# Computational edits to a minibinder of a *Diaphorina citri* methyltransferase-like protein

The target is methyltransferase-like protein 9 from *Diaphorina citri*; the chain used may be a single domain of it. Its relatives methylate histidine side chains in other proteins.

Target sequence: MFVISTQQFEALLGAAFLSRPGLRLIDLGAGDGATTRKMAPFFERIYATEISRPMKWILDKSGYTVLDLAEWQSHKYDVIACLNLLDRCESPIQLLTEVKGALVPNGRVLIALSLPYAPYVESSK

The site combines a flexible N-terminal stretch (Met1 to Ile4), a helix carrying Gln8, Ala11 and Leu12, a second helix running from Ile93 to Lys100, and a strand from Asn106 to Leu113 that leads into a loop around Leu115 and Tyr117. Much of this surface is greasy, with charge or polarity at its margins: Asn84 and Asp87 on one side, Lys100 and Arg108 on another.

The binder is a minibinder of 67 residues.

Starting sequence: QTVYIRKKGDIYELELEDEDGDPVRALFSFIDGKPVIAYEVPPNDNFVKNLLALIKVIDEVHKKRNQ

Predicted complex (target, then binder):
């Protein structure tokens, strides 16, 4: 199972950026929050999406705001984590467009994916 | 199109130009054999195109590491 460390997260996002007050994170497809927990120390508000009811319950008990898939885009975030989702979703271009729309100016996306990157996309259409 | 990649410890610094000639910068690292990419939203409308271009470059780096 992929789990980024807090130190690896800080190195990728930058300590100066992560020292800002009032930062908001959303972890898309957060699972049980194991990775979310590693990122959490830097953020004032932590949001998550997850379709699994048991995982939603775990995330809620962890103090994260669990949003449904229709709801999460109504907020703006300083960081959007899209870990192990792009290579598994049906519409990766649409997901990236939604991510763009939900980031604040100078916000950052954190992406992890399996390589070689070969998402399901209708190449002929 | 010119691509610059510099490795400092476990972090790669990646820079390329988008279609408008603006710089695209990202950091990435391989964690458990998977690339993890941090990308700051540019002030232009090229986010999706730029991110896909970054992923393509990173995929080429990954392939060379496995040769």
């Amino acid at each position: 199972m992929f789990v980024i460390s807090t130190q690896q997260f800080e190195a990728l996002l930058g300590a100066a950026f992560l020292s800002r007050p009032g930062l908001r994170l959303i972890d898309l497809g957060a699972g049980d929050g194991a990775t979310t927990r590693k990122m959490a120390p830097f953020f004032e508000r932590i949001y998550a999406t997850e379709i699994s009811r048991p995982m939603k319950w775990i995330l809620d008990k962890s103090g994260y705001t669990v949003l449904d898939l229709a709801e999460w885009q109504s907020h703006k975030y300083d960081v959007i984590a899209c870990l192990n989702l792009l290579d598994r979703c049906e519409s990766p271009i649409q997901l990236l467009t939604e991510v763009k729309g939900a980031l604040v100016p100078n916000g950052r996306v954190l992406i992890a994916l399996s390589l070689p990157y070969a998402p399901y996309v209708e190449s002929s259409k | 199109q010119t691509v610059y990649i510099r490795k400092k410890g476990d972090i790669y610094e990646l820079e390329l130009e988008d279609e408008d000639g603006d710089p695209v910068r990202a950091l990435f690292s391989f964690i458990d054999g998977k690339p993890v990419i941090a990308y700051e939203v540019p002030p232009n409308d090229n986010f999706v195109k730029n991110l896909l271009a970054l992923i393509k470059v990173i995929d080429e780096v990954h392939k060379k590491r496995n040769q």

Its strand 4 (Lys34 to Val41) lies alongside the target strand, and the two backbones hydrogen-bond at alternate binder residues: Pro35, Ile37, Tyr39 and Val41. Between them, Val36 and Ala38 pack on target Leu12, joined by Ile11, Leu27 and Ile31 from neighbouring strands. Helix 1 supplies Phe47, Val48, Leu51, Leu52 and Ile55, which cover the target's second helix and the end of its strand. Binder Glu40 forms a salt bridge with target Arg108.

Every structure and every shift in binding described here is computed, not measured, and whether any of these designs really binds is unknown. Each step starts from the running best, which at first is the starting design.

## 1. Ser29Met/Lys34Phe/Tyr39Phe

This step joins three edits on strands 3 and 4. It would seem, from the prediction, that Ser29Met/Lys34Phe/Tyr39Phe leaves affinity for the target about where it was, so the running best is unchanged. Ser29 hardly meets the target, whereas Met29 packs on Gln8 and Leu12. Lys34 packs on Phe2 and hydrogen-bonds to Asn84; Phe34 keeps Phe2, adds Ser114 and gives up the hydrogen bond. Phe39 retains both the backbone pairing and the packing on Val109. Added greasy contact may offset the lost polar one, though the edits are not separated.

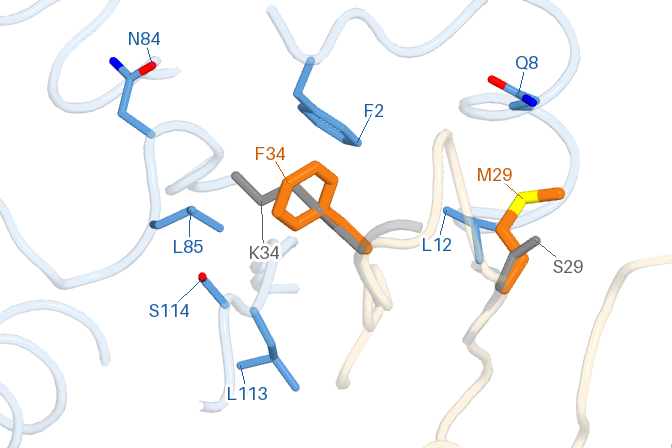
Close-up of Lys34Phe and Ser29Met with target residues Phe2, Gln8, Leu12, Asn84, Leu85, Leu113 and Ser114; old side chains are gray, new ones orange and the target's blue. Each close-up shows one of several predicted models, with close polar atoms joined by dashes; the discussion ignores those that don't recur across predictions.

## 2. Val41Thr/Phe47Ile/Asp59Ala

The edits fall at the end of strand 4 and along helix 1. Once Val41Thr/Phe47Ile/Asp59Ala is made, the binder is predicted to grip the target about as tightly as the running best does, and the edits are not kept. Thr41 loses packing on Lys100 and Gly107 but holds Leu103, and its side chain adds a hydrogen bond to the backbone of Gly107. Ile47 reaches Leu96 and Lys100, where Phe47 covered Val99, Lys100, Leu103 and Val109. Ala59 only grazes Leu115. The new hydrogen bond may make up for some of the lost packing.

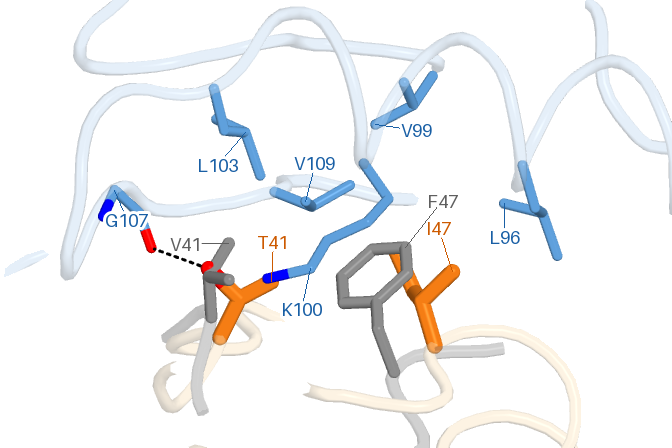
Close-up of Val41Thr and Phe47Ile with target residues Leu96, Val99, Lys100, Leu103, Gly107 and Val109.

## 3. Pro35Ala

Here a single edit sits near the start of strand 4. With Pro35Ala evaluated, this binder is predicted to bind more strongly than the running best, by a plain margin, and it becomes the new running best. The listed contacts do not explain the gain: residue 35 pairs with the backbone of target Leu113 and packs on Leu115 both before and after. One possible reason lies within the binder, since alanine lacks proline's rigid ring and should sit more easily in a strand.

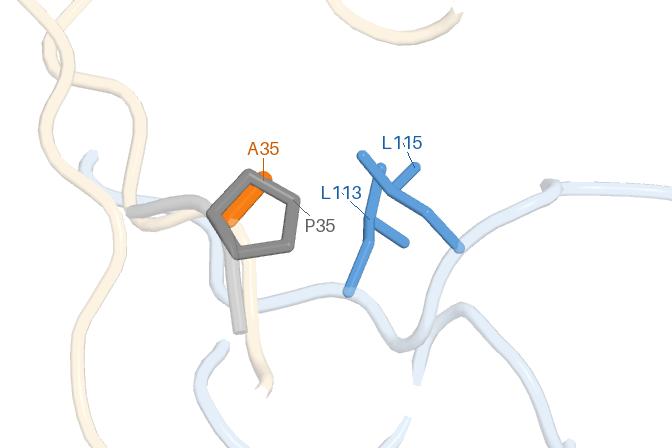
Close-up of Pro35Ala with target residues Leu113 and Leu115.

## 4. Leu52Phe

Residue 52 is on helix 1, facing the target's second helix. Following Leu52Phe, this binder is expected to bind the target about as tightly as the running best, so Leu52 stays. Leucine packs on Ile93 alone; phenylalanine packs on Ile93 and also Leu96. The larger aromatic ring suits this greasy surface, yet one more neighbour brings no clear predicted benefit by itself.

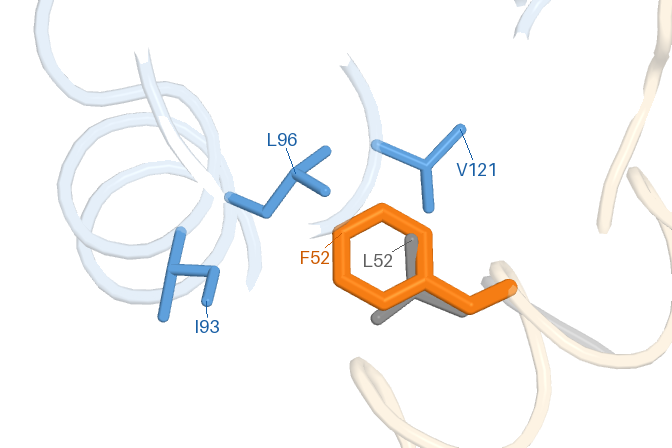
Close-up of Leu52Phe with target residues Ile93, Leu96 and Val121.

## 5. Tyr39Leu

This edit returns to the middle of strand 4. The Tyr39Leu variant is thought, on the computed evidence, to leave this binder just as able to bind the target, and Tyr39 is retained. The backbone pairing with target Val109 survives, while the side chain's packing on Val109 disappears. Since removing that packing costs little, the position seems to contribute mainly through its backbone.

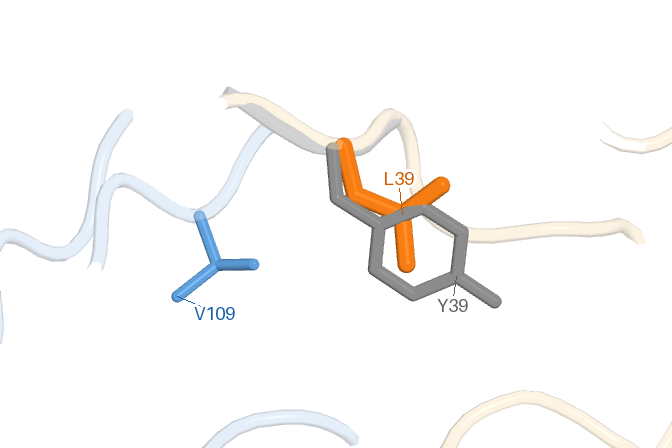
Close-up of Tyr39Leu with target residue Val109.

## 6. Asp59Phe

Residue 59 lies towards the far end of helix 1, above the loop that follows the target strand. If Asp59Phe is made, predicted binding to the target is likely to be comparable, and the edit is not carried forward. In the running best, Asp59 packs on Pro116; Phe59 instead covers Leu113, Leu115 and Tyr117. Elsewhere, Gly33 gains a backbone pairing with Leu115, and Lys34 a hydrogen bond to Ser114. A large aromatic side chain is a natural match for these neighbours, but the extra contacts yield no clear gain.

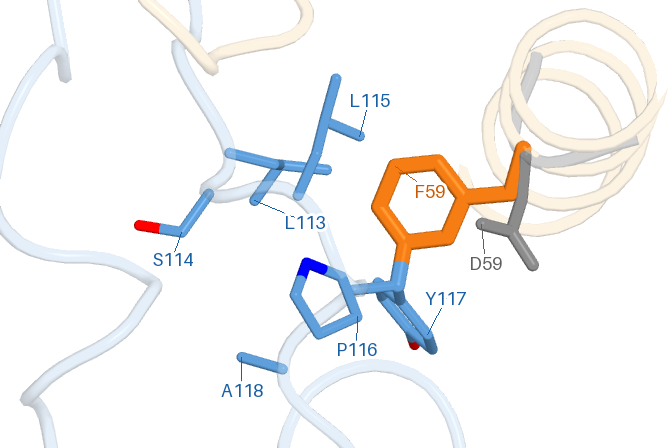
Close-up of Asp59Phe with target residues Leu113, Ser114, Leu115, Pro116, Tyr117 and Ala118.

## 7. Tyr39Arg/Leu52Phe/Asp59Phe

The two phenylalanine edits now appear together, alongside arginine at position 39. It would seem that Tyr39Arg/Leu52Phe/Asp59Phe leaves predicted affinity for the target plainly higher, and all three edits enter the running best. Arg39 keeps the backbone pairing with Val109 but not the side-chain packing. Phe52 packs on Leu96 and Tyr117, and Phe59 on Leu115 and Pro116. Lys34 gains a hydrogen bond to the backbone of Leu83, while Val41 gains packing on Val109 and a backbone pairing with Asn106. Neither phenylalanine gave a clear gain alone, so the improvement may come from the combination or from Arg39, which has not been tested by itself.

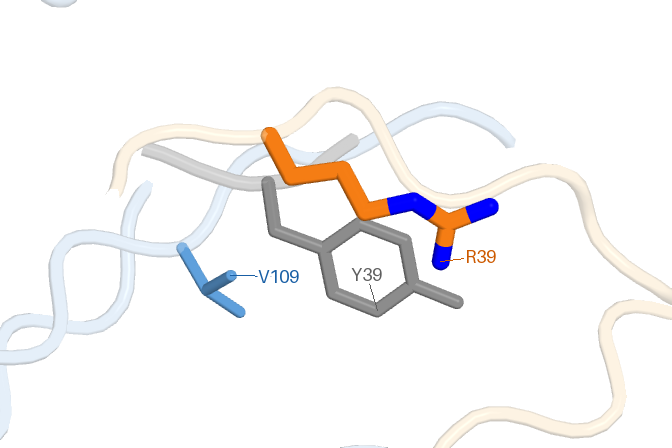
Close-up of Tyr39Arg with target residue Val109.

## 8. Ile31Gln/Ile37Tyr/Glu40Asn

These edits touch strand 3 once and strand 4 twice. Once Ile31Gln/Ile37Tyr/Glu40Asn is made, the binder is predicted to grip the target far more loosely than the running best does, and the edits are dropped. Ile31 packs on Phe2, Ile4 and Gln8; Gln31 keeps only Phe2, adding hydrogen bonds to Gln8 and the backbone of Val3. Tyr37 preserves the pairing with Ile111. Asn40 loses both the salt bridge to Arg108 and the packing on Asn106 and Arg108. Polar glutamine in a greasy pocket may be part of the problem, but the three edits cannot be told apart.

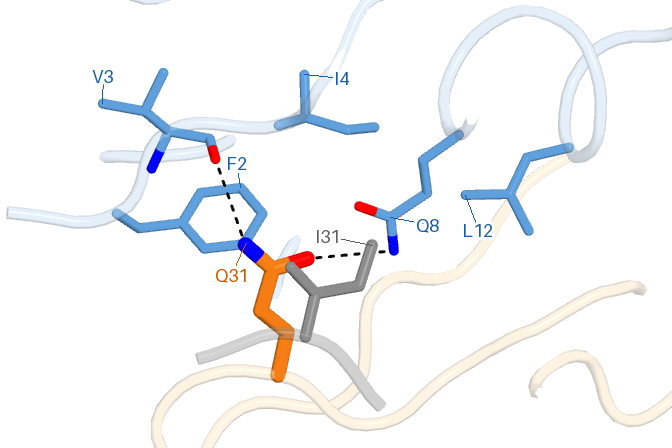
Close-up of Ile31Gln with target residues Phe2, Val3, Ile4, Gln8 and Leu12.

## 9. Ile37Thr

Position 37 is now edited alone. With Ile37Thr evaluated, this binder is predicted to bind about as strongly as the running best, which stands. Thr37 keeps the backbone pairing with target Ile111 and also packs on it. Around it, Phe30 and Phe59 gain packing on Leu115 and Leu113, while Phe52 loses Tyr117. With the backbone pairing intact, a smaller and more polar side chain appears acceptable here.

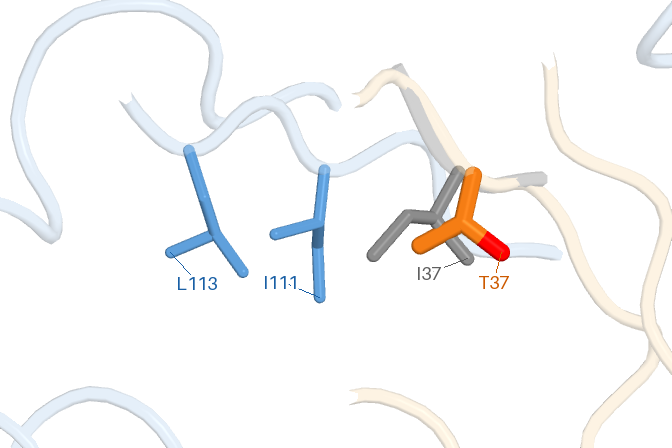
Close-up of Ile37Thr with target residues Ile111 and Leu113.

## 10. Asp32Phe/Arg39Glu/Pro42Ser

Two of these edits are in loops and one reverses the charge on strand 4. Following Asp32Phe/Arg39Glu/Pro42Ser, this binder is expected to bind the target far less tightly, so none is kept. Before the change, Asp32 packs on Phe2, Arg39 pairs with Val109 through its backbone, and Pro42 sits close to Lys100 and Asn106 without packing firmly. Afterwards, the model offers no reliable placement of the binder, so there are no new contacts to interpret and no way to say which edit does the harm.

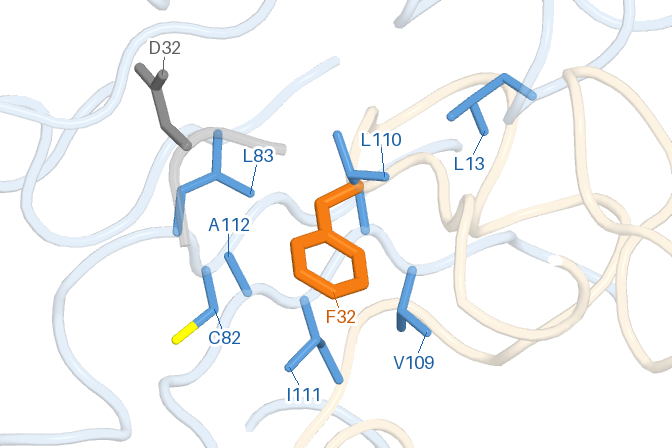
Close-up of Asp32Phe, the variant laid onto the earlier design's pose, with target residues Leu13, Cys82, Leu83, Val109, Leu110, Ile111 and Ala112.

## 11. Phe30Tyr/Ile37Gln/Glu40Ser

All three edits introduce or alter polar groups on strands 3 and 4. The Phe30Tyr/Ile37Gln/Glu40Ser variant is thought, by prediction, to leave this binder much less able to bind the target, and it is set aside. Tyr30 packs on Leu115, which Phe30 only skims, and Gln37 keeps its pairing with Ile111. Ser40 hydrogen-bonds to Arg108 but loses the salt bridge and the packing on Asn106 and Arg108. Val41 also loses its packing on Lys100 and its pairing with Asn106. Serine's short, uncharged side chain is a weaker partner for arginine, though that need not account for the whole drop.

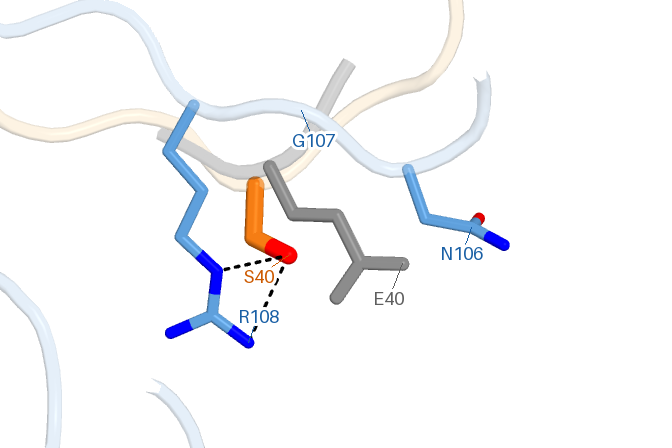
Close-up of Glu40Ser with target residues Asn106, Gly107 and Arg108.

## 12. Phe30Ser/Ala38Arg/Phe47Ile

This step edits both strands and helix 1. If Phe30Ser/Ala38Arg/Phe47Ile is made, predicted binding to the target is likely to be far poorer, and the running best remains. Ala38 packs on Leu12, and Phe47 covers Leu96, Val99, Lys100 and Val109. In the variant the binder settles in a different pose, and none of the three new side chains holds a lasting contact with the target. A large, charged arginine is a poor substitute for alanine against leucine, which may contribute, but the edits are not isolated.

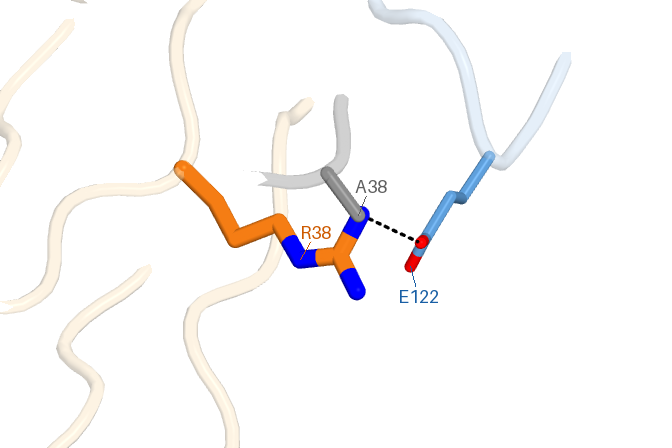
Close-up of Ala38Arg, the old binder laid onto the new pose, with target residue Glu122.

## 13. Leu51Val

Leu51 lies on helix 1, between the target's second helix and its strand. It would seem that Leu51Val leaves predicted affinity for the target about where it was, and leucine stays. Val51 still packs on Leu96 and Ile111, so a slightly smaller greasy side chain appears sufficient. Meanwhile, Lys34 exchanges its salt bridge with Asp87 and its hydrogen bond to the backbone of Leu83 for hydrogen bonds to Asn84 and Ser114, and Asp32 leaves Phe2. Those shifts carry no clear predicted cost.

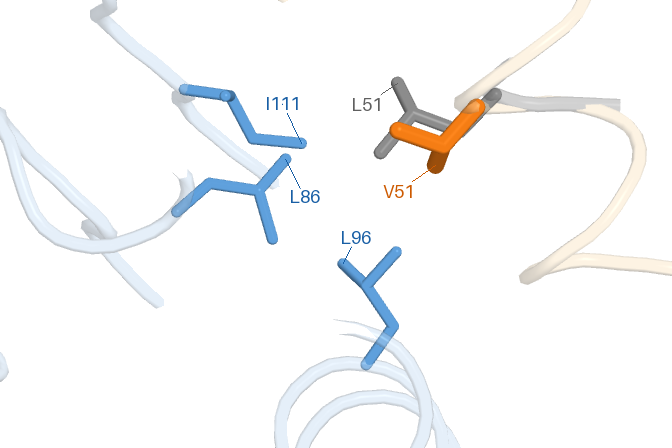
Close-up of Leu51Val with target residues Leu86, Leu96 and Ile111.

## 14. Val36Ala

Val36 points from strand 4 towards the target's first helix and N-terminal stretch. Once Val36Ala is made, the binder is predicted to grip the target about as tightly as the running best does, and valine is retained. Valine packs on Phe2, Leu12 and Leu110; alanine, being smaller, only skims them. Asp32 gains a hydrogen bond to the backbone of Val3, while Lys34 loses its own to Leu83. The thinner packing is evidently tolerated in the model.

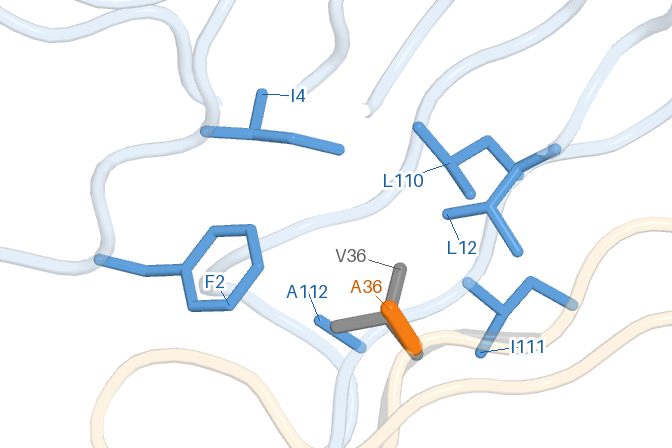
Close-up of Val36Ala with target residues Phe2, Ile4, Leu12, Leu110, Ile111 and Ala112.

## 15. Ala38Gly

Position 38 now loses its side chain altogether. With Ala38Gly evaluated, this binder is predicted to bind about as strongly as the running best, and alanine stays in place. Ala38 packs on Leu12; Gly38 merely brushes Leu12, Leu13, Val109 and Leu110, while Val36 gains packing on Ala112. Alanine's single methyl group offers little packing to lose, which fits the small effect.

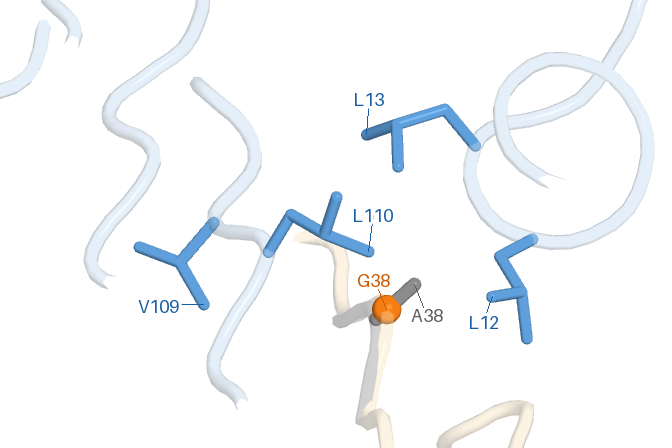
Close-up of Ala38Gly with target residues Leu12, Leu13, Val109 and Leu110.

## 16. Glu40Lys

This edit reverses the charge opposite target Arg108. Following Glu40Lys, this binder is expected to bind the target about as tightly as the running best, and Glu40 is kept. The salt bridge is gone, as is Lys34's hydrogen bond to the backbone of Leu83, but Lys40 still packs on Asn106 and Arg108. That retained packing may soften the loss of a favourable charge pair.

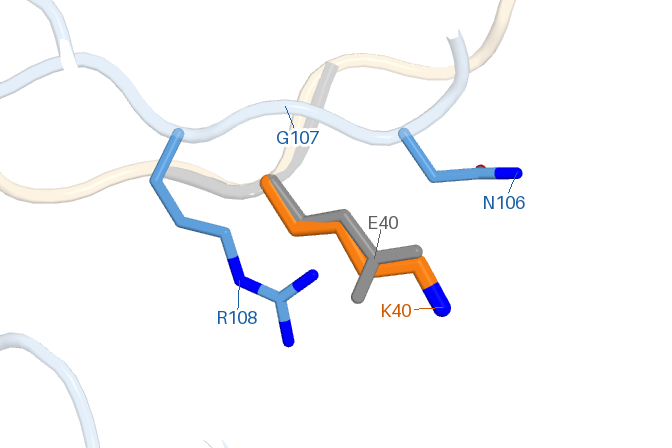
Close-up of Glu40Lys with target residues Asn106, Gly107 and Arg108.

## 17. Asp32Gln/Glu40Gln/Phe52Leu

Two acidic residues become glutamine, and position 52 reverts to leucine. The Asp32Gln/Glu40Gln/Phe52Leu variant is thought, again by prediction, to leave this binder just as able to bind the target, so the running best stands. Gln32 keeps Phe2 and adds a hydrogen bond to the backbone of Val3. Gln40 packs on Asn106 and Arg108 and replaces the salt bridge with a hydrogen bond to Arg108. Leu52 loses Leu96 and Tyr117, just touching Ile93. New polar contacts may balance the lost aromatic packing, but the edits are not separated.

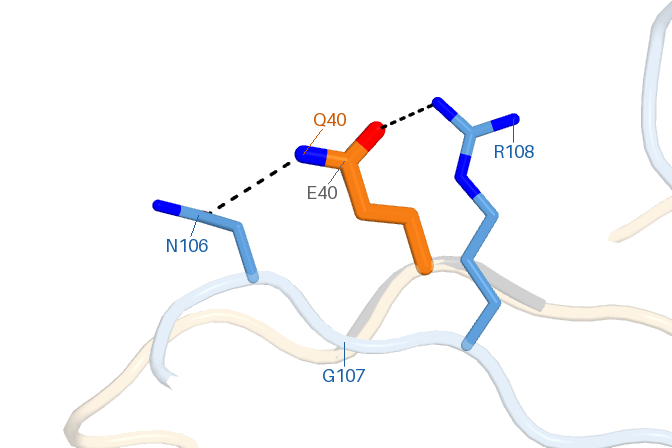
Close-up of Glu40Gln with target residues Asn106, Gly107 and Arg108.

## The final design

The overall best is the design reached at step 7. It differs from the start by Pro35Ala, Tyr39Arg, Leu52Phe and Asp59Phe, and is predicted to bind far better than the starting design, with a confidently modelled interface.

Final sequence: QTVYIRKKGDIYELELEDEDGDPVRALFSFIDGKAVIAREVPPNDNFVKNLFALIKVIFEVHKKRNQ

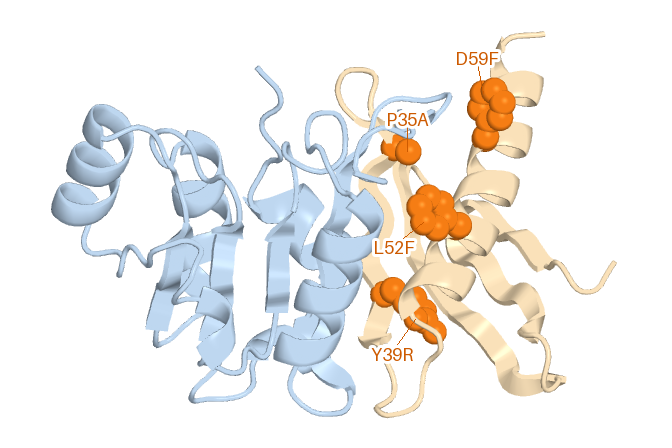
The whole final complex, with the target pale blue, the binder pale orange and the side chains that differ from the start shown as orange spheres.

## What this target wants from a binder

The predictions favor a binder strand that pairs with the target strand from Asn106 to Leu113. Binder positions 35, 37, 39 and 41 carry that pairing through their backbones. Alanine is preferred to proline at 35, the clearest lesson from a single edit. Position 37 accepts threonine, and position 39 accepts leucine; arginine at 39 belongs to the best combination, but its own share is unknown.

Facing target Leu12, small greasy side chains suffice: alanine is tolerated at 36 and glycine at 38. Arginine at 38 is best avoided, with the caution that it was tried only alongside other edits. The same caution applies to glutamine at 31, where isoleucine fits the greasy surroundings of Phe2 and Ile4.

On helix 1, the target's Leu96, Ile111, Leu115 and Tyr117 call for greasy side chains. Valine can replace leucine at 51, and phenylalanine at 52 and 59 appears in the best design, although neither shows a clear advantage alone.

At 40, a side chain long enough to pack on Asn106 and Arg108 seems to matter more than its charge: lysine is tolerated alone and glutamine in company, whereas asparagine and serine appear only in variants predicted to be far weaker. Changes at 30 and 42 also occur only in such groups, so keeping phenylalanine and proline there is the cautious choice, not a proven need.